Mutations in an antibody Fv directed at the Thc operon regulatory protein

The target was the Thc operon regulatory protein of Cupriavidus oxalaticus, represented by this sequence: MSARTLQLGFRKSKNTTPMEYLRLLRLHGARADLQQARQGKGTVSAIALRHGFTHLSLFSREYRREFGELPSQTLRAASQDPQRG

The starting Fv, with its heavy (H:) and light (L:) chains each numbered sequentially, was: VH: QVQLVQSGAEVKKPGSSVKVSCKASGGSFSRVLISWVRQAPGQGLEWMGGIVPYIDIANYAQKFQGRVTITADESTSTAYMELSSLRSEDTAVYYCARTDLSAVLRSSSFLLGLDIWGQGTTVTVSS VL: QSALTQPASVSASPGQSITISCTGTSSDIGGYNAVSWYQQHPGKAPKLLIFDVSKRPSGVSHRFSGSKSGNTASLTISGLQAEDEADYYCSSLSDTSLGVFGTGTKVTVL

In silico complex, binder last:
């Protein structure tokens, strides 16, 4: 069983604490905004703050743990997508 | 404009299950937390659990863990709550309600207020 | 876990002010600024009055105000009116639940 498969099974079989659940919701909101944003100076920090993250380095670590990439990488990939209009 | 419309009243026997639906209109299924809250006759409100449909991750009150399953179908903008092994004390009005996560996700506040409520679904458990 | 404690009933005459208490622990009200208040008229779904301890949603009268000190949150209704006669519930985030409701308070306008 791969590490990814084990991790997904663990998440589906166990309830998280309320604060962990809320942090997860905020991370997903930030990702959705990054996927719609254009690249620019301070874009990652502005989106992080919008979603309640006041410490950018901590946000970046938590984001990478959840999604497997940095917020800046999500933004860069989204800005290079020609289908995004 | 935003509405939550629930399925109709149910009469159930002890030991059975009930599944209540909650359909959103007006685009409320994007970035919302759908919670389930029940109220027994003459009693107070009791939070059962909730789900964020687009990430498909539920959270349950400990009292209901193992008996309640909360799911969502984003394509139909509908959330479901299924309660199993029904007892007479499960007789209640079951509400779905939402938290708008767009507002919560834009600040450091915890904004967990339930700002839109369904009309309620009466579930009666009797032999 | 345990419901938040509210007085069972409160009554006052029109025009007076009342305060409804909601007492929990350091694991809920004392630990988070995530208190909400709801009004429920008979046969109706609850309506949100206050969130995040003291904030009012758009459309809610300034006669409703919320606060907290330590493990106790309070809802104050000033200028009491007949339509304020209803049941009132607090709720809070806790260490173990996204929502813990209070026991409820019936407000009677004399």
């Amino acid at each position: 069983m791969s590490a990814r498969t084990l991790q997904l099974g663990f998440r589906k079989s166990k309830n998280t604490t309320p604060m962990e659940y809320l942090r997860l919701l905020r991370l997903h909101g930030a990702r959705a905004d990054l996927q719609q944003a254009r690249q620019g100076k301070g874009t990652v920090s502005a989106i992080a703050l919008r979603h309640g993250f006041t410490h950018l380095s901590l946000f970046s670590r938590e984001y990478r743990r959840e999604f497997g990439e940095l917020p800046s990488q999500t933004l860069r990939a989204a800005s290079q997508d020609p289908q995004r209009g | 404009q935003v509405q939550l419309v629930q399925s109709g009243a149910e009469v159930k026997k002890p030991g059975s299950s009930v599944k209540v639906s909650c359909k959103a209109s007006g685009g409320s299924f994007s970035r919302v937390l759908i919670s389930w809250v029940r109220q027994a006759p003459g009693q107070g409100l009791e939070w059962m659990g909730g789900i964020v449909p687009y990430i498909d991750i539920a959270n349950y009150a400990q009292k209901f863990q193992g008996r309640v399953t909360i799911t969502a179908d984003e394509s139909t903008s509908t959330a479901y709550m299924e309660l199993s092994s029904l007892r007479s004390e499960d007789t209640a009005v079951y509400y779905c309600a939402r938290t708008d996560l767009s507002a919560v996700l834009r600040s450091s506040s915890f904004l967990l207020g339930l700002d839109i409520w369904g009309q309620g679904t009466t579930v009666t458990v009797s032999s | 876990q345990s419901a938040l404690t509210q007085p069972a009933s409160v009554s006052a005459s029109p025009g007076q002010s009342i305060t409804i208490s909601c007492t929990g622990t350091s694991s809920d009200i004392g630990g988070y600024n995530a208190v909400s208040w709801y009004q429920q008229h008979p046969g109706k779904a609850p309506k949100l009055l206050i969130f995040d301890v003291s904030k009012r949603p758009s459309g809610v009268s300034h006669r409703f105000s919320g606060s907290k000190s330590g493990n106790t949150a309070s809802l104050t209704i000033s200028g009491l009116q007949a339509e304020d006669e209803a049941d009132y519930y607090c709720s809070s985030l806790s260490d173990t639940s996204l929502g813990v409701f209070g026991t409820g308070t019936k407000v009677t306008v004399l």

All structures were computed models, and every binding outcome was predicted from them rather than measured.

The H:N59M variant was built from the starting design and was predicted to bind neither more strongly nor more weakly. In CDR-H2, H:N59 lay against target Y21 (target residues carry no prefix). Methionine kept that contact and also reached P18, but the added nonpolar contact brought no evident benefit, and asparagine was retained.

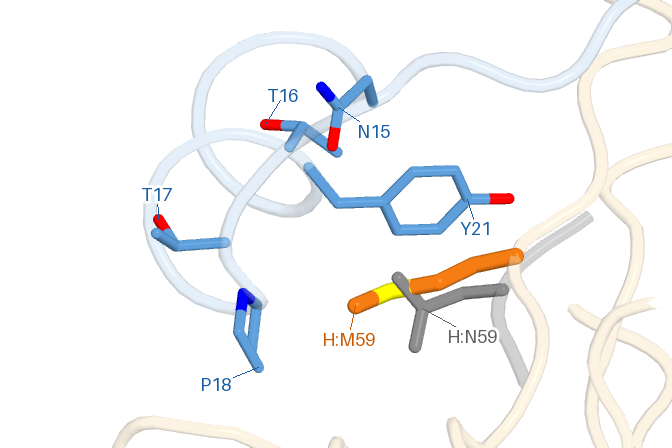
H:N59M, with the old side chain in gray, the new one in orange, and target residues N15, T16, T17, P18 and Y21 in blue. Each close-up shows one of several predicted models, with close polar atoms joined by dashes; the text follows the consensus of the predictions, so the two can differ.

With H:N59Q, H:L112K and L:S97K together, predicted affinity fell far below that of the starting design. Beforehand, H:N59 had contacted Y21, L:S97 in CDR-L3 had grazed P18, and H:L112 in CDR-H3 had made no lasting contact. The variant could not be placed reliably on the target. Two new positive charges near a largely nonpolar interface may have been unfavorable, but no single mutation could be blamed, and none was kept.

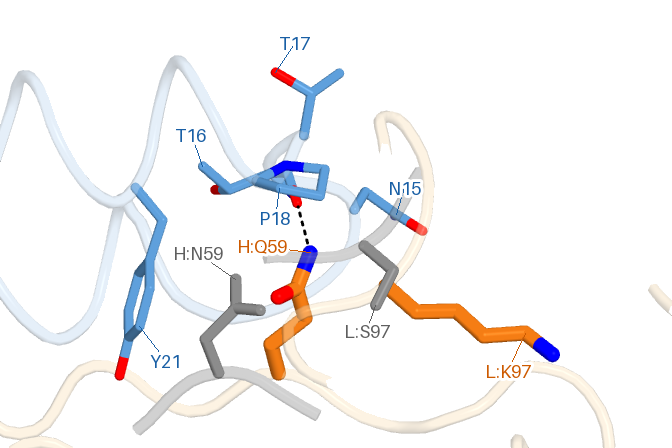
H:N59Q and L:S97K, with target residues N15 to P18 and Y21.

The sequence containing H:A58Y and H:L105K was predicted to bind more tightly and became the best design so far. In CDR-H2, H:A58 had only brushed N15 and Y21, whereas tyrosine lay along the target loop at S13, K14 and N15, with backbone-to-backbone hydrogen bonds to K14 and T16. In CDR-H3, lysine gave up the packing of H:L105 against L25 and R26 for a faint contact with H51.

The pose shifted: H:D56 also paired with the K14 backbone, while H:I57 lost its hydrogen bond to Y21. The new grip on the loop was a plausible source of the gain, although the mutations were not tested separately.

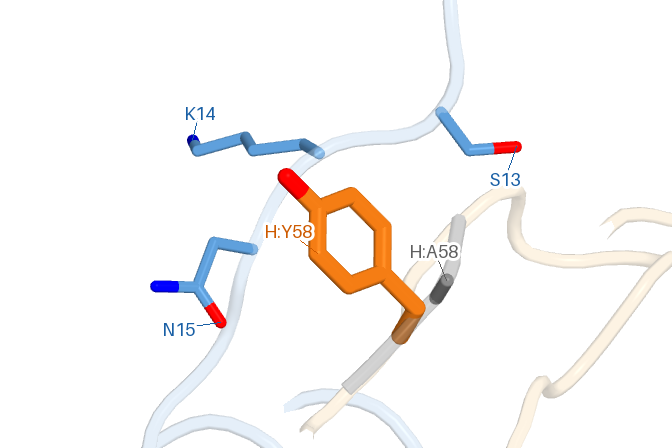
H:A58Y with target S13, K14 and N15, the old binder superimposed on the new pose.

A variant carrying H:Y58A and H:L112F was built from this design and was the weaker predicted binder. Alanine lost the loop packing and backbone bonds, and phenylalanine failed to keep the contact that H:L112 had by then formed with Y21. The pose moved, H:D56 released K14, and H:I57 regained its earlier bond to Y21. This suggested that tyrosine held CDR-H2 against the loop, though H:L112F may have shared in the loss.

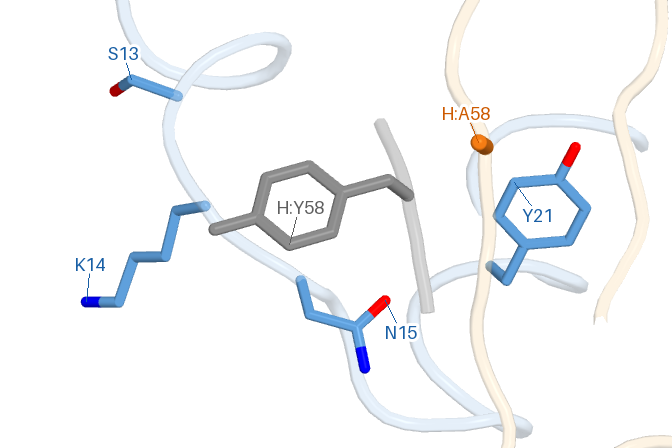
H:Y58A, with target S13, K14, N15 and Y21.

For H:L101Y, computed affinity dropped sharply relative to the best design so far. This CDR-H3 leucine had rested against L25 on a target helix, and tyrosine found no stable contact. The site appeared to suit a compact aliphatic side chain better than a larger ring with a polar tip.

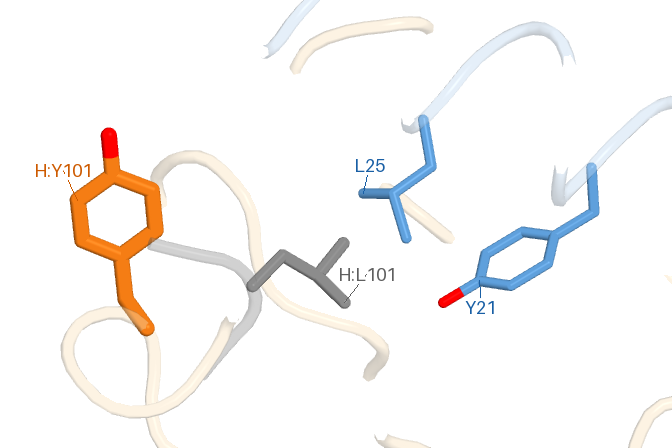
H:L101Y, with target Y21 and L25.

The sequence containing H:F110T and L:T96F was expected to bind far more loosely. H:F110 in CDR-H3 had packed against L25, and L:T96 in CDR-L3 had just reached P18. The variant had no dependable pose, so its new contacts were unknown. Either losing an aromatic ring at L25 or adding bulk near P18 could have been responsible.

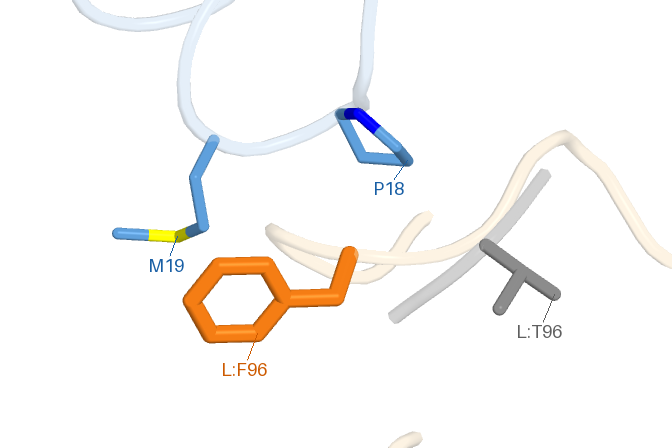
L:T96F with target P18 and M19, the variant superimposed on the earlier design's pose.

The H:I57V variant, made from the best design so far, was predicted to be about equally strong. Isoleucine in CDR-H2 had touched T16, Y21 and L24, while valine, one carbon smaller, reached only T16. The helix contacts of this side chain therefore seemed to add little. Isoleucine stayed in place.

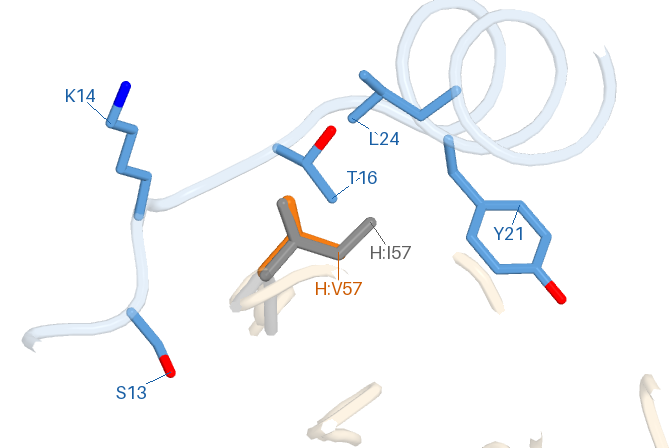
H:I57V, with target residues including T16, Y21 and L24.

With L:L93F, predicted affinity improved, and the mutation was carried forward. The CDR-L3 leucine had contacted P18 and L22, and phenylalanine kept both and added Y21. The larger ring probably covered this hydrophobic helical face more fully, outweighing the reduced contact between L:Y32 and L22.

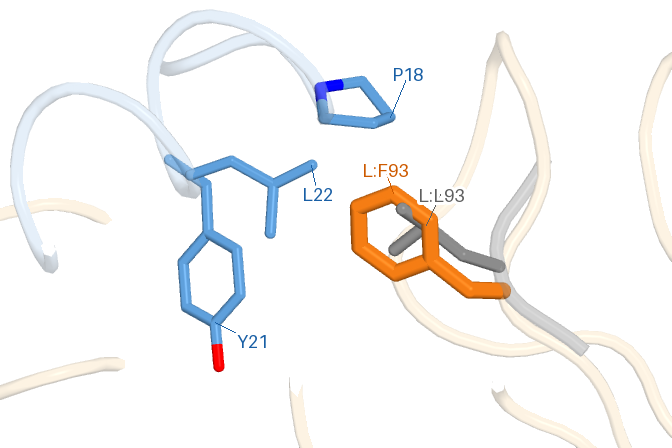
L:L93F, with target P18, Y21 and L22.

The sequence containing L:Y32L was predicted to bind more loosely than this updated design. The CDR-L1 tyrosine had only skimmed M19 and L22, and leucine made no persistent contact. L:F93 also lost its packing against L22, so the tyrosine may have mattered partly by supporting the neighboring loop.

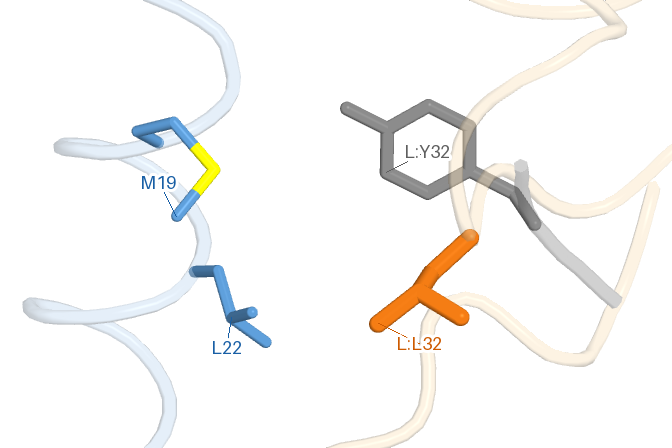
L:Y32L, with target M19 and L22.

A variant combining H:K105L, L:G31R and L:Y32L was built from the best design so far and was modeled as the weaker binder. H:K105 had lightly touched D33, whereas leucine packed against L25 and G29 and made a backbone hydrogen bond to H51. In CDR-L1, arginine grazed P18 and M19 where glycine had made no steady contact, and L:L32 now packed against L22. These added contacts did not explain the decline, although L:Y32L had already been unfavorable alone.

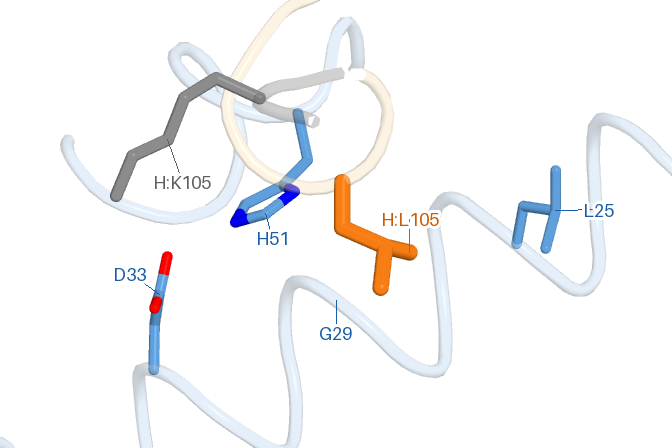
H:K105L, with target L25, G29, D33 and H51.

For H:K105L with H:S108P, predicted affinity was lower than that of the best design so far. Leucine exchanged the faint D33 contact of lysine for equally faint ones with H28, G29 and H51. Proline, also in CDR-H3, brushed R26 as serine had, and R50 as well. Neither settled firmly on the target, and a salt bridge between H:E74 and R11 was lost, which may together account for the result.

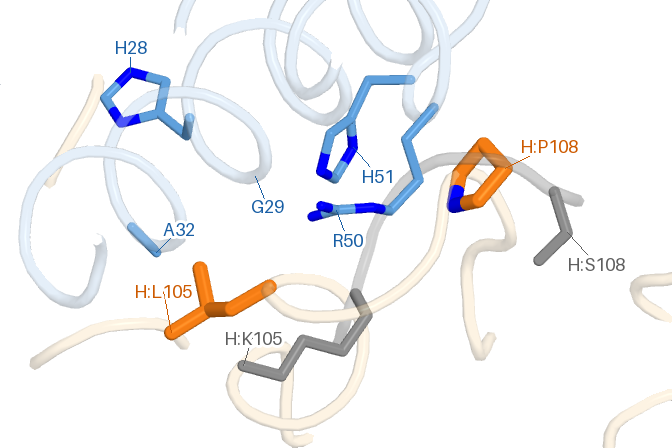
H:K105L and H:S108P with target H28, G29, A32, R50 and H51, the old binder superimposed on the new pose.

The sequence containing H:K105L, H:S108P and H:L112G was predicted to bind more tightly and became the best design so far. Where lysine and serine had made only glancing contacts, H:L105 packed against L25, H28 and G29, and H:P108 lay against R26 and H51 with a backbone hydrogen bond to R26. The gain came despite the loss of the H:E74 salt bridge and of packing by H:I55 on L24 and L:F93 on P18.

Only H:L112G separated this variant from the preceding one, yet neither leucine nor glycine at that position held a steady contact here. Its benefit was thus probably indirect: removing the side chain may have given CDR-H3 the room or backbone freedom to seat the other two residues. Glycine was not tested without them.

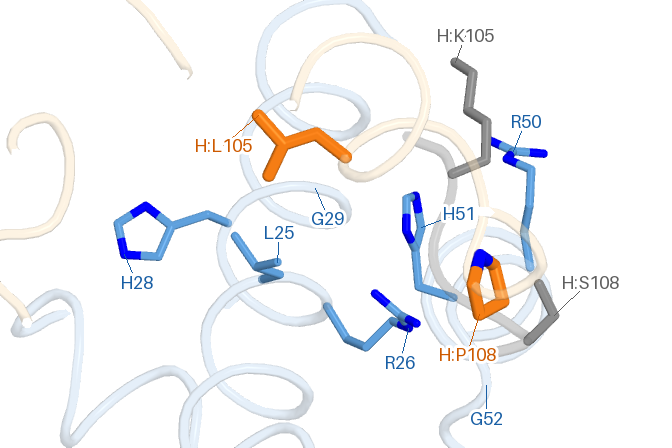
H:K105L and H:S108P with target residues including L25, R26, H28, G29 and H51, the old binder superimposed on the new pose.

The H:D56E variant was built on that design and was neither stronger nor weaker in predicted binding. The CDR-H2 aspartate had formed a salt bridge with R11 and a backbone bond with K14, and glutamate kept only the latter. Elsewhere, H:I55 regained L24 and H:P108 lost its packing against R26. The salt bridge appeared dispensable or readily offset, and aspartate was retained.

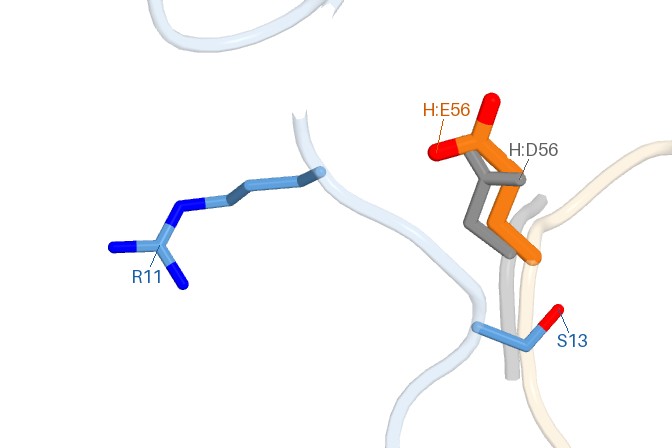
H:D56E, with target R11 and S13.

With H:I57W, H:Y58L and L:D95V, computed affinity diminished relative to the best design so far. Tryptophan kept T16 and Y21, lost L24, and hydrogen-bonded to the T17 backbone. H:L58 merely brushed N15 and T16, and the backbone pairing of both H:Y58 and H:D56 disappeared. In CDR-L3, valine grazed P18 just as aspartate had, while light-chain packing against M19 and L22 was lost. Loosening of the loop contact was a likely cause, though it was not isolated.

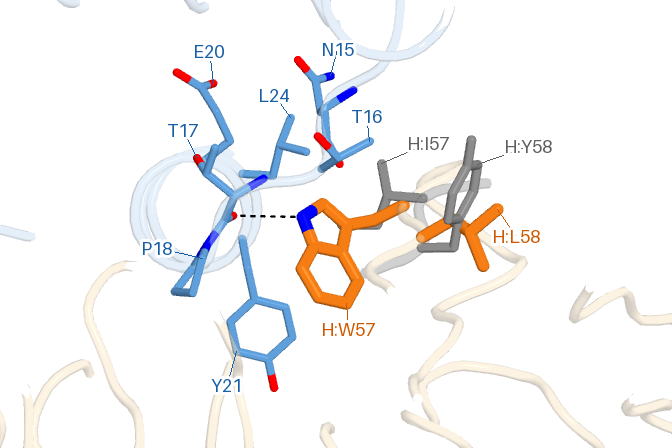
H:I57W and H:Y58L with target residues including N15, T16, T17, Y21 and L24, the old binder superimposed on the new pose.

The sequence containing H:Y58P and L:D95A was predicted to bind much more loosely. L:A95 kept the same marginal contact with P18, but H:P58 made no stable contact at all. Proline lacks both an aromatic ring and a backbone amide hydrogen, which would make it a poor partner for the target loop. The pose shifted, separating H:D56 from K14, H:I57 from T16 and H:L105 from H28. A contribution from L:D95A could not be excluded.

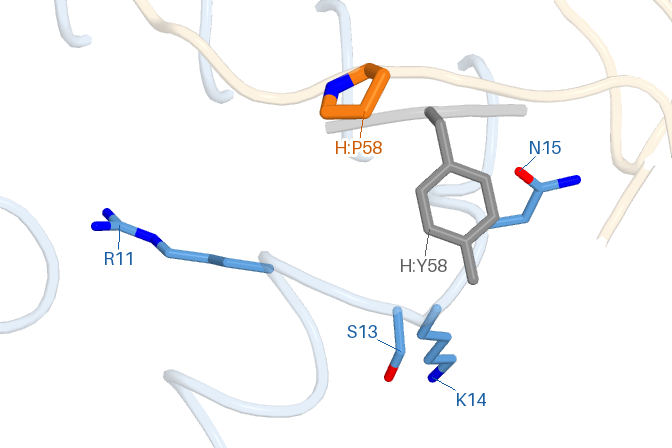
H:Y58P, with target R11, S13, K14 and N15.

A variant with H:Y54L and H:L105V was made from the best design so far and was by far the weaker predicted binder. In CDR-H2, leucine lost the light contact of H:Y54 with H28. Valine only skimmed G29 and H51, where H:L105 had packed against L25, H28 and G29, and H:V104 came into contact with L25. Valine may have been too short to lie along the helix, but the effects of the two mutations could not be separated.

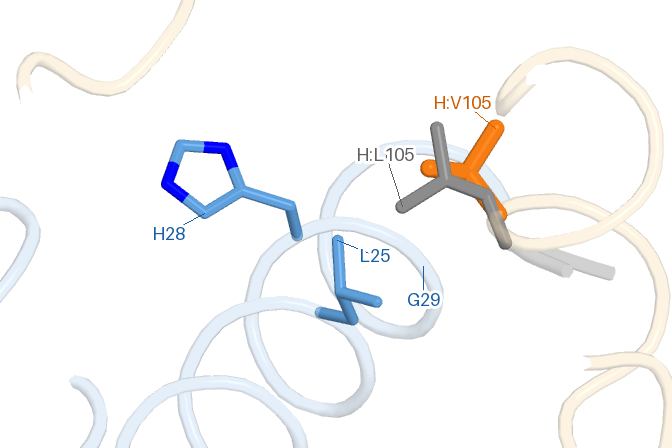
H:L105V, with target L25, H28 and G29.

The best design overall carried H:A58Y, H:S108P, H:L112G and L:L93F, with the original H:L105 restored. It was predicted to bind far more strongly than the starting design, and its interface was modeled with confidence. Its sequence was: VH: QVQLVQSGAEVKKPGSSVKVSCKASGGSFSRVLISWVRQAPGQGLEWMGGIVPYIDIYNYAQKFQGRVTITADESTSTAYMELSSLRSEDTAVYYCARTDLSAVLRSPSFLGGLDIWGQGTTVTVSS VL: QSALTQPASVSASPGQSITISCTGTSSDIGGYNAVSWYQQHPGKAPKLLIFDVSKRPSGVSHRFSGSKSGNTASLTISGLQAEDEADYYCSSFSDTSLGVFGTGTKVTVL

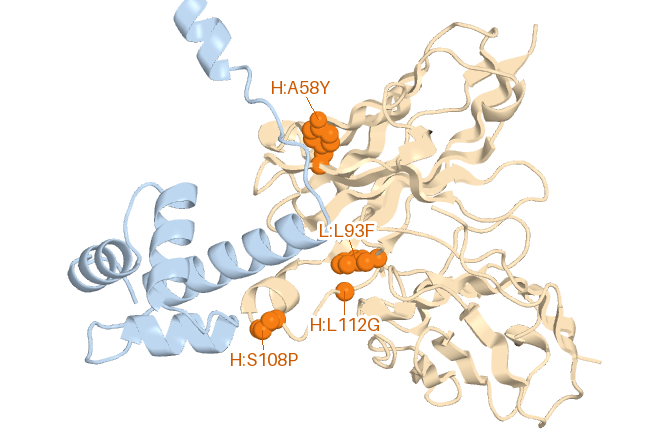
The whole final complex, with the target in pale blue, the binder in pale orange, and side chains that differ from the start as orange spheres.

Taken together, the predictions favored a binder that paired with the target loop from S13 to T16 while covering the adjoining helical surface with hydrophobic side chains. At the loop, they favored the aromatic H:Y58, with backbone hydrogen bonds from both it and H:D56. On the helical surface, they favored an aromatic ring at L:F93 against Y21 and L22, L:Y32 beside M19, and the aliphatic H:L101 against L25. H:L105 and H:P108 extended coverage to R26, H28, G29 and H51, but that pair helped only when accompanied by H:G112. H:V52, H:I55 and L:L98 supplied further nonpolar contacts and were never varied.

H:N59M, H:I57V and H:D56E were tolerated without predicted gain. The clearest mutations to avoid were H:L101Y and L:Y32L, each unfavorable alone. Evidence from combined mutations also argued against replacing H:Y58 or H:F110, shortening H:L105, and introducing lysines at H:112 and L:97. Extra contacts did not by themselves ensure higher predicted affinity, and residues with little or no target contact could still decide the outcome.